# A minibinder against Bacillus cereus ribonuclease 3

The starting design is an 81-residue helical minibinder that lays its first and third helices against a mostly helical face of its target, the RNase III domain of Bacillus cereus ribonuclease 3. All structures and outcomes here are computed rather than measured.

Target sequence: FKVFQEKIGITFTDEKLLIQAFTHSSYVNEHRKKPHEDNERLEFLGDAVLELTVSQYLFQKYPTMSEGELTKLRAAIVCEPSLVRFANELSFGSLVLLGKGEEMTGGRERPALLADVFEAFIGALYLDQG

Starting design: GPSKIELVLARAMLKLLAREAGIDPEEADAKFSEKQAKGSVTQDQVYAIRGAYGAVEMLPDDDVETKRALSARVVQRFLAN

Predicted structure:
């Protein structure tokens, strides 16, 4: 995680939040000896943060665009395919902590999992950096 | 200055725009890192990147030349500054 932070130019104050964002529930189920929290609550938060951040940007950028058009554009930016592409460009897949069963079924490459990890990362970044 | 979340989004979008333009996304990433380390990624640059990404996403999939031209303009301008 140290190399990743250097590459993206962001240093977490609480590195546990960063690790949590990349911790899939399958990992927690298989590693009960260590107190790992999964990323599901961070994903919940990150979804809201992305919606707000993109909505605010679009509102300011396109002051004459209708609400319906703004909603369509927001959906295109924060849809699962877009979030997966963002996660791939930032090389998130290699950082995810997966249980062995999830790994063996191709979970590390699964679009829904990668999109969820991206949202969880945004949630963690929001809590850590404001 | 741009927030950390805005910088993450702008970096990912810049790399995707570079791919669309046929420009090495790792060259774009390296330039973004250089400017971010100096604190010189401006709000205007973030807005230009995000605007281009949104515009490209709204174009028809078969309008390859327009997508490439929009992407190239933003990426090349970013690399030059």
């Amino acid at each position: 995680f140290k190399v990743f932070q250097e590459k993206i130019g962001i240093t977490f104050t609480d590195e546990k939040l960063l690790i949590q964002a990349f911790t899939h529930s399958s990992y927690v189920n298989e590693h009960r000896k260590k107190p790992h929290e999964d990323n599901e609550r961070l994903e919940f938060l990150g979804d809201a943060v992305l919606e707000l951040t993109v909505s605010q940007y679009l509102f300011q950028k396109y002051p004459t665009m209708s609400e319906g058009e703004l909603t369509k554009l927001r959906a295109a930016i924060v849809c699962e395919p877009s979030l997966v592409r963002f996660a791939n460009e930032l090389s998130f897949g290699s950082l995810v902590l997966l249980g062995k069963g999830e790994e063996m079924t191709g979970g590390r490459e699964r679009p829904a999992l990668l999109a969820d990890v991206f949202e969880a990362f945004i949630g963690a970044l929001y809590l850590d950096q404001g | 200055g741009p927030s950390k979340i805005e910088l993450v989004l702008a970096r990912a979008m810049l790399k995707l725009l570079a791919r669309e333009a046929g420009i090495d996304p790792e060259e774009a990433d390296a330039k973004f890192s250089e400017k971010q380390a100096k604190g010189s990624v401006t709000q205007d640059q973030v807005y230009a990147i995000r605007g281009a990404y949104g515009a490209v996403e709204m174009l028809p999939d078969d309008d390859v030349e327009t997508k490439r031209a929009l992407s190239a303009r933003v990426v090349q301008r970013f690399l030059a500054n």

On binder helix 1, Ile5, Val8, Leu9, Ala12 and Met13 cover a hydrophobic target patch that includes Phe86, Leu90, Phe118, Phe121 and Leu125. Further along, binder Lys15 and Arg19 form salt bridges with target Glu89. Helix 3 sets Tyr53 against target Phe86, and Tyr47 and Arg50 against target Tyr57.

## Round 1: glutamine 36 to leucine

The predicted binding outlook for this change is neutral. On binder helix 2, Gln36 hydrogen-bonds to the backbone of target Ile8 and Gly9, whereas leucine can only rest against Gly9. That hydrogen bonding appears dispensable. The starting design remains the current lead.

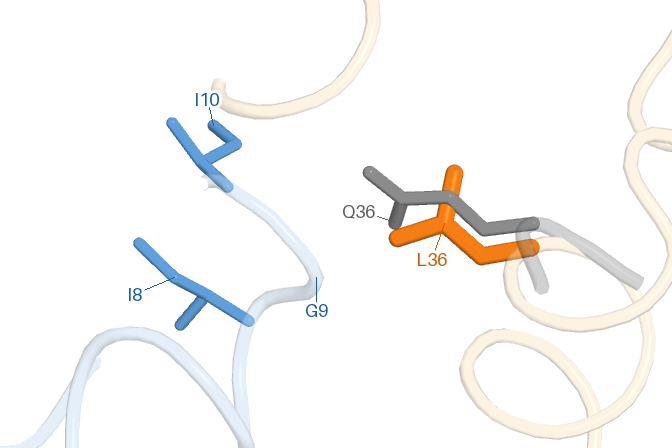
Glutamine 36 to leucine, with the old side chain gray, the new one orange, and target Ile8, Gly9 and Ile10 blue. Only one of the repeated predictions is pictured each time, with dashes for its possible hydrogen bonds; the text counts only contacts that most of the models share.

## Round 2: alanine 12 to tyrosine

The computed effect on binding is a large decrease. Binder Ala12 sits against target Phe86 and Leu90, and with tyrosine the binder cannot be placed reliably. A space suited to a methyl group probably cannot hold a ring. The change is dropped.

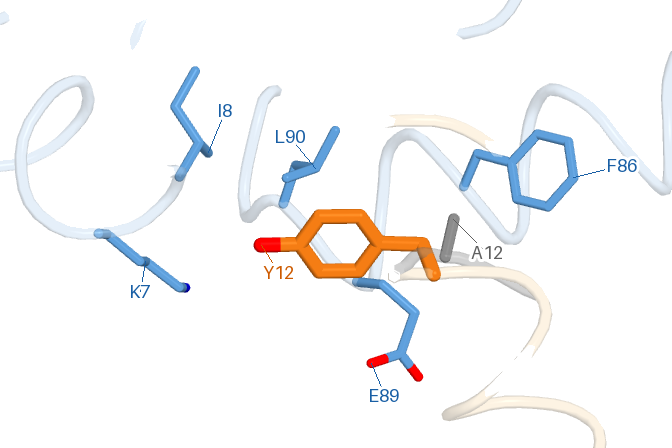
Alanine 12 to tyrosine, near target Phe86, Glu89 and Leu90.

## Round 3: leucine 16 to valine

It would seem that this change leaves predicted affinity higher. On binder helix 1, Leu16 touches target Arg85, Phe86 and Glu89, and valine keeps the first two. Binder Tyr53 gains packing against target Ile77 and Ser82, while target Glu89 loses its salt bridge to binder Lys15 and its packing with binder Arg19. The shorter side chain may let helix 3 settle closer. This design becomes the current lead.

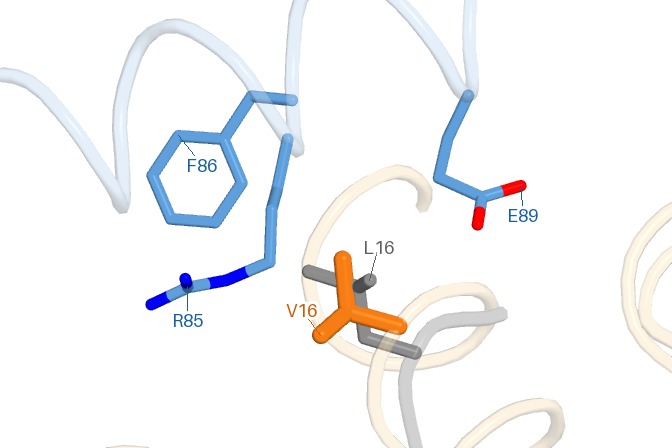
Leucine 16 to valine, beside target Arg85, Phe86 and Glu89.

## Round 4: isoleucine 5 to phenylalanine, arginine 11 to tryptophan, alanine 12 to lysine, tyrosine 53 to tryptophan

The modelled outlook for this set is strongly negative. In the current lead, Ile5 meets target Leu125 and Tyr126, Arg11 meets target Lys7, Ile8 and Leu90, and Ala12 and Tyr53 both touch target Phe86. With all four enlarged, no dependable bound arrangement emerges. Crowding at position 12 would fit round 2, but no single change can be blamed. The set is discarded.

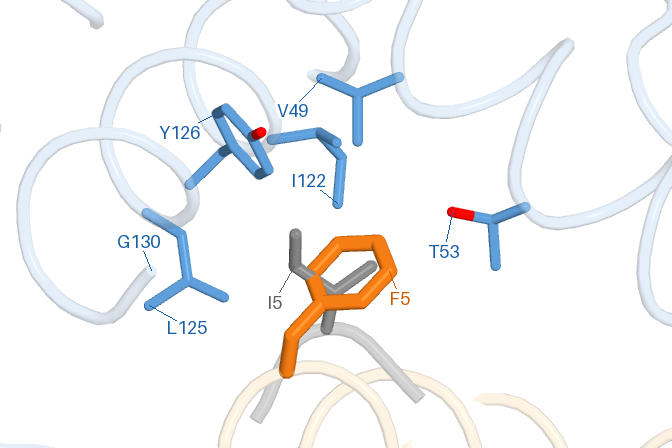
Isoleucine 5 to phenylalanine, near target Thr53, Ile122, Leu125 and Tyr126.

## Round 5: glutamate 6 to glutamine, glutamine 36 to leucine, tyrosine 47 to aspartate, methionine 58 to glutamine

The predicted effect on binding is a slight increase. Binder position 6 has no lasting target contact either way, and Leu36 only grazes target Ile8 and Gly9. On helix 3, Asp47 keeps the packing and backbone hydrogen bond with target Tyr57 but loses tyrosine's bond to target Gln60. Binder Gln58 holds target Leu73 and releases Lys72, while binder Arg11 stops packing against target Ile8 and Leu90.

These contacts do not explain the gain. All four changes pass together into the current lead.

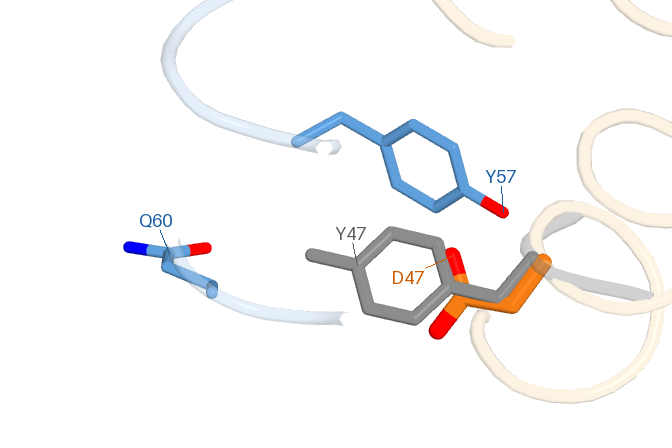
Tyrosine 47 to aspartate, with target Tyr57 and Gln60.

## Round 6: leucine 36 to asparagine

This change seems to leave modelled affinity about where it was. Either side chain just brushes target Ile8 and Gly9, which suggests, as in round 1, that polarity matters little here. The current lead keeps Leu36.

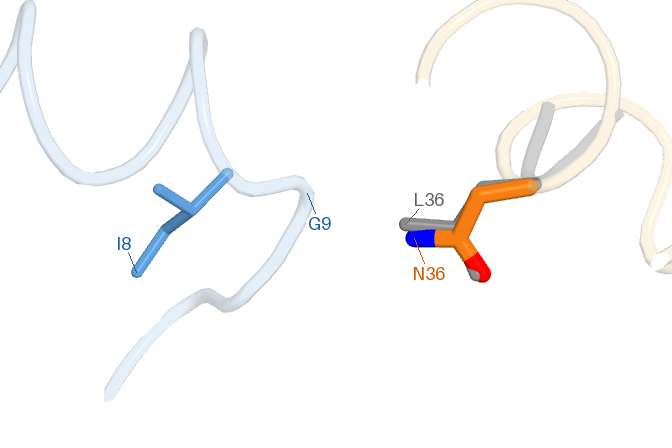
Leucine 36 to asparagine, next to target Ile8 and Gly9.

## Round 7: phenylalanine 32 to tyrosine

The computed binding outlook is neutral. Neither ring on binder helix 2 steadily engages the target, so the added hydroxyl presumably finds no partner there. Phe32 stays.

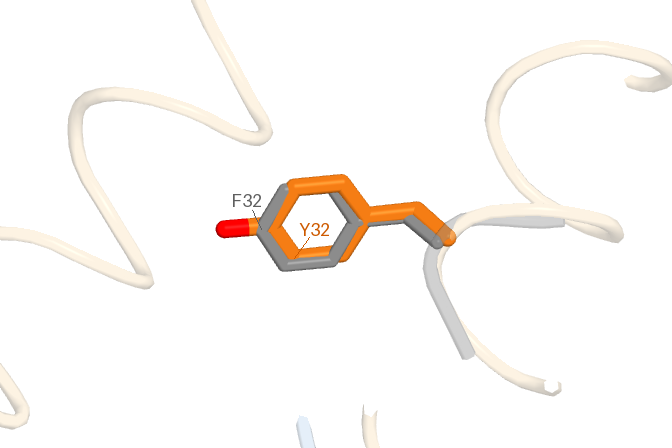
Phenylalanine 32 to tyrosine, with no target residue close enough to draw.

## Round 8: arginine 11 to tryptophan

The expected effect on binding is a decrease. From binder helix 1, Arg11 hydrogen-bonds to the backbone of target Lys7. Tryptophan replaces that bond with packing against target Lys7 and Ile8. Elsewhere, binder Asp29 gains a salt bridge to target Lys7, and binder Tyr53 loses target Ile77. The new contacts apparently fail to repay the lost ones, and Arg11 is retained.

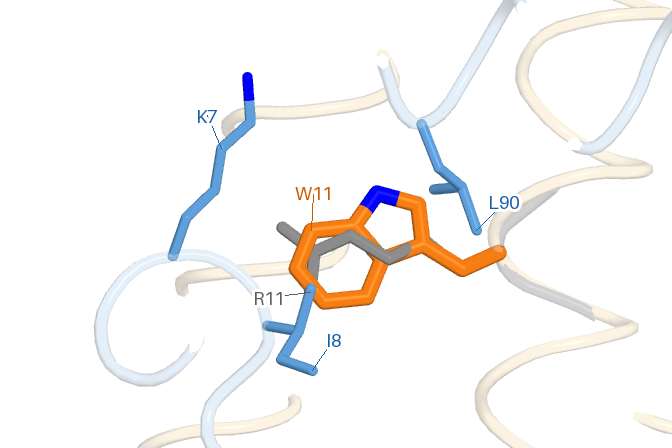
Arginine 11 to tryptophan, beside target Lys7, Ile8 and Leu90.

## Round 9: valine 16 to aspartate, alanine 52 to valine, arginine 73 to lysine, arginine 77 to aspartate

It would seem that these changes leave predicted affinity far lower. Binder Val16 lies against target Arg85 and Phe86. Aspartate forms a salt bridge with that arginine, but loses the phenylalanine and brings negative charge close to target Glu89.

Binder positions 52, on helix 3, and 73 and 77, on helix 4, make no steady target contact before or after. Repulsion and lost hydrophobic packing at position 16 are plausible causes, though the other changes could disturb the binder's fold. None is kept.

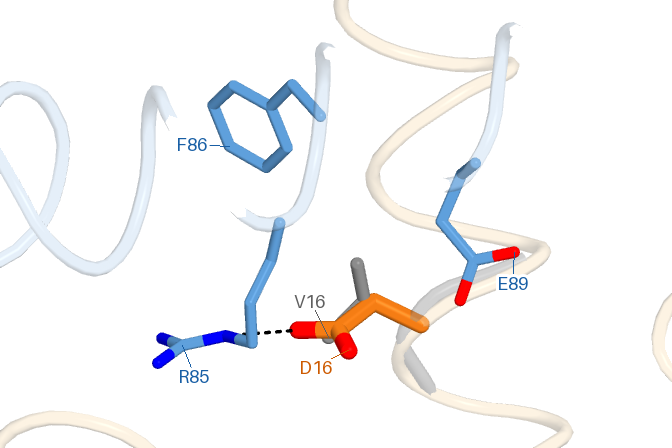
Valine 16 to aspartate, among target Arg85, Phe86 and Glu89.

## Round 10: glutamine 58 to tyrosine

The outlook for binding is predicted to be neutral. Binder Gln58 touches target Leu73, and tyrosine adds packing with target Lys72 and a hydrogen bond to target Glu69. Meanwhile, binder Ile5 loses target Ile122. Extra contacts at one site need not improve the whole design, and Gln58 stays.

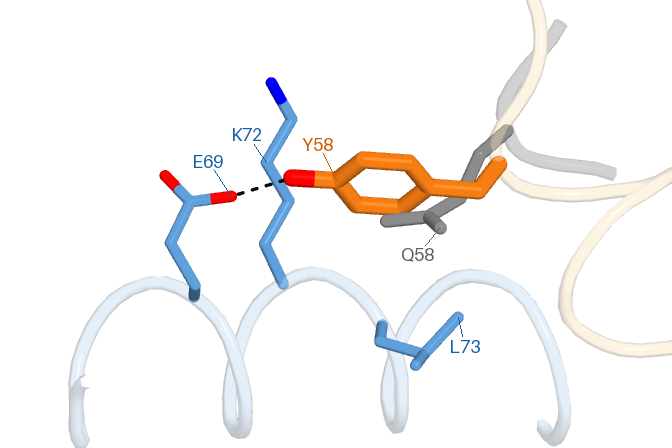
Glutamine 58 to tyrosine, with target Glu69, Lys72 and Leu73.

## Round 11: tyrosine 53 to histidine

The modelled effect on binding is essentially none. Binder Tyr53 lies against target Ile77, Ser82 and Phe86 and hydrogen-bonds to Ser82 and Arg85. Histidine gives up those bonds but still reaches Ile77 and Phe86, suggesting that ring packing matters more than the hydroxyl. The current lead is unchanged.

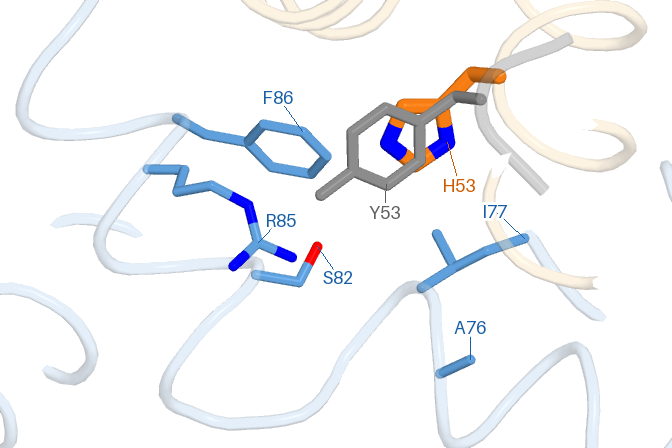
Tyrosine 53 to histidine, near target Ile77, Ser82, Arg85 and Phe86.

## Round 12: lysine 4 to glutamate

This change appears to leave computed affinity lower. Early in binder helix 1, Lys4 lies along target Ile10, Leu125 and Gln129, while glutamate reaches only Leu125. Lysine's longer hydrocarbon stem probably supplies useful packing, although the reversed charge may also matter. Lys4 is retained.

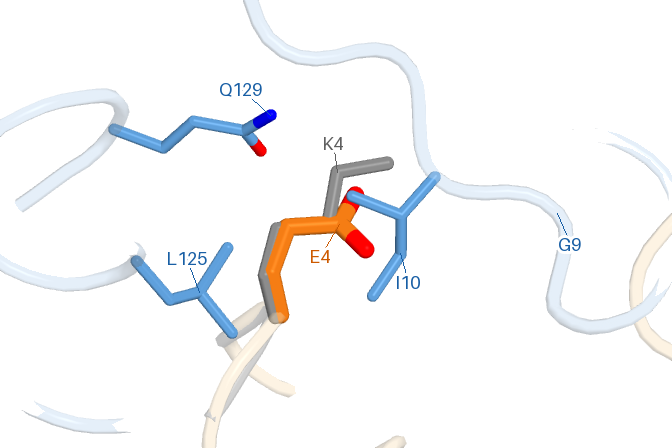
Lysine 4 to glutamate, beside target Ile10, Leu125 and Gln129.

## Round 13: tyrosine 53 to isoleucine

The predicted binding outlook is negative. Isoleucine keeps only target Ile77 among tyrosine's partners. Histidine also loses the hydrogen bonds without an evident cost, so the likelier cause here is the missing ring against target Phe86. The current lead keeps Tyr53.

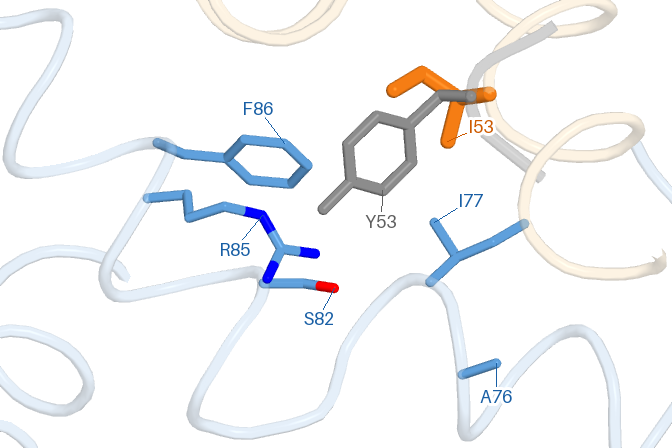
Tyrosine 53 to isoleucine, near target Ile77, Ser82, Arg85 and Phe86.

## Round 14: arginine 50 to methionine

The computed effect on binding is a slight increase. Both side chains lean from helix 3 onto target Tyr57. With methionine, binder Asp47 gains a salt bridge to target Lys61, and binder Ile5 and Val8 pick up target Thr53 and Phe118, respectively. Binder Gly51 loses its backbone hydrogen bond to target Tyr57, and binder Lys4 loses target Gln129. Removing a positive charge may free Asp47 to pair with the target. Met50 joins the current lead.

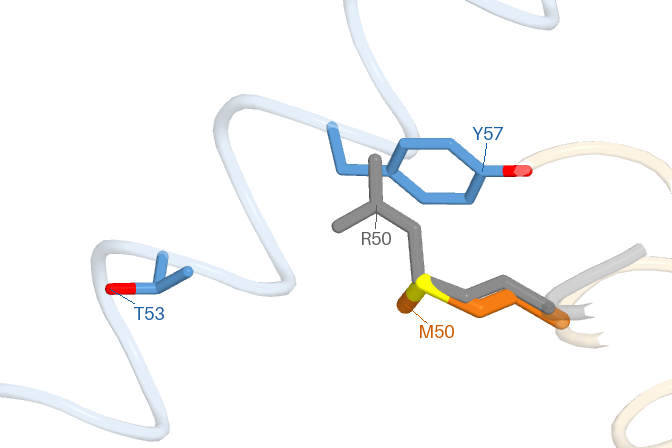
Arginine 50 to methionine, with target Thr53 and Tyr57.

## The final design

The best design overall comes from round 14. It carries glutamate 6 to glutamine, leucine 16 to valine, glutamine 36 to leucine, tyrosine 47 to aspartate, arginine 50 to methionine and methionine 58 to glutamine. Its predicted binding is far better than the starting design's, and its interface is modelled with confidence.

Final sequence: GPSKIQLVLARAMLKVLAREAGIDPEEADAKFSEKLAKGSVTQDQVDAIMGAYGAVEQLPDDDVETKRALSARVVQRFLAN

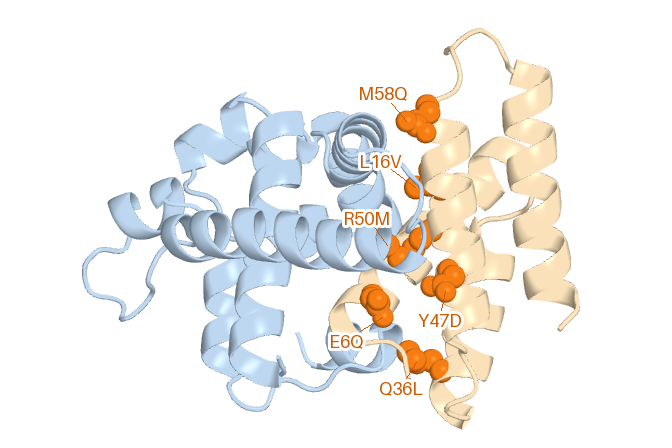
The final complex, with the target pale blue, the binder pale orange, and side chains that differ from the start as orange spheres.

## What this target wants from a binder

The predictions favor a hydrophobic face on helix 1, with binder Ile5, Val8, Leu9, Ala12 and Met13 covering the patch around target Phe86, Phe118 and Leu125. They favor a very small residue at binder position 12 and a compact nonpolar one at 16. At the margins, they prefer the binder's long Lys4 to glutamate and its backbone-bonding Arg11 to tryptophan.

On helix 3, they favor a tyrosine or histidine ring at 53 against target Phe86 and, slightly, methionine at 50 against target Tyr57. Salt bridges from binder Arg19, Asp47 and Glu57 to target Glu89, Lys61 and Arg85, respectively, also feature in the model, though none is tested alone. Binder positions 32, 36 and 58 tolerate the alternatives tried.

The predictions argue against bulk at binder position 12, against trading the ring at 53 for isoleucine and, less certainly, against a negative charge at 16 beside target Glu89.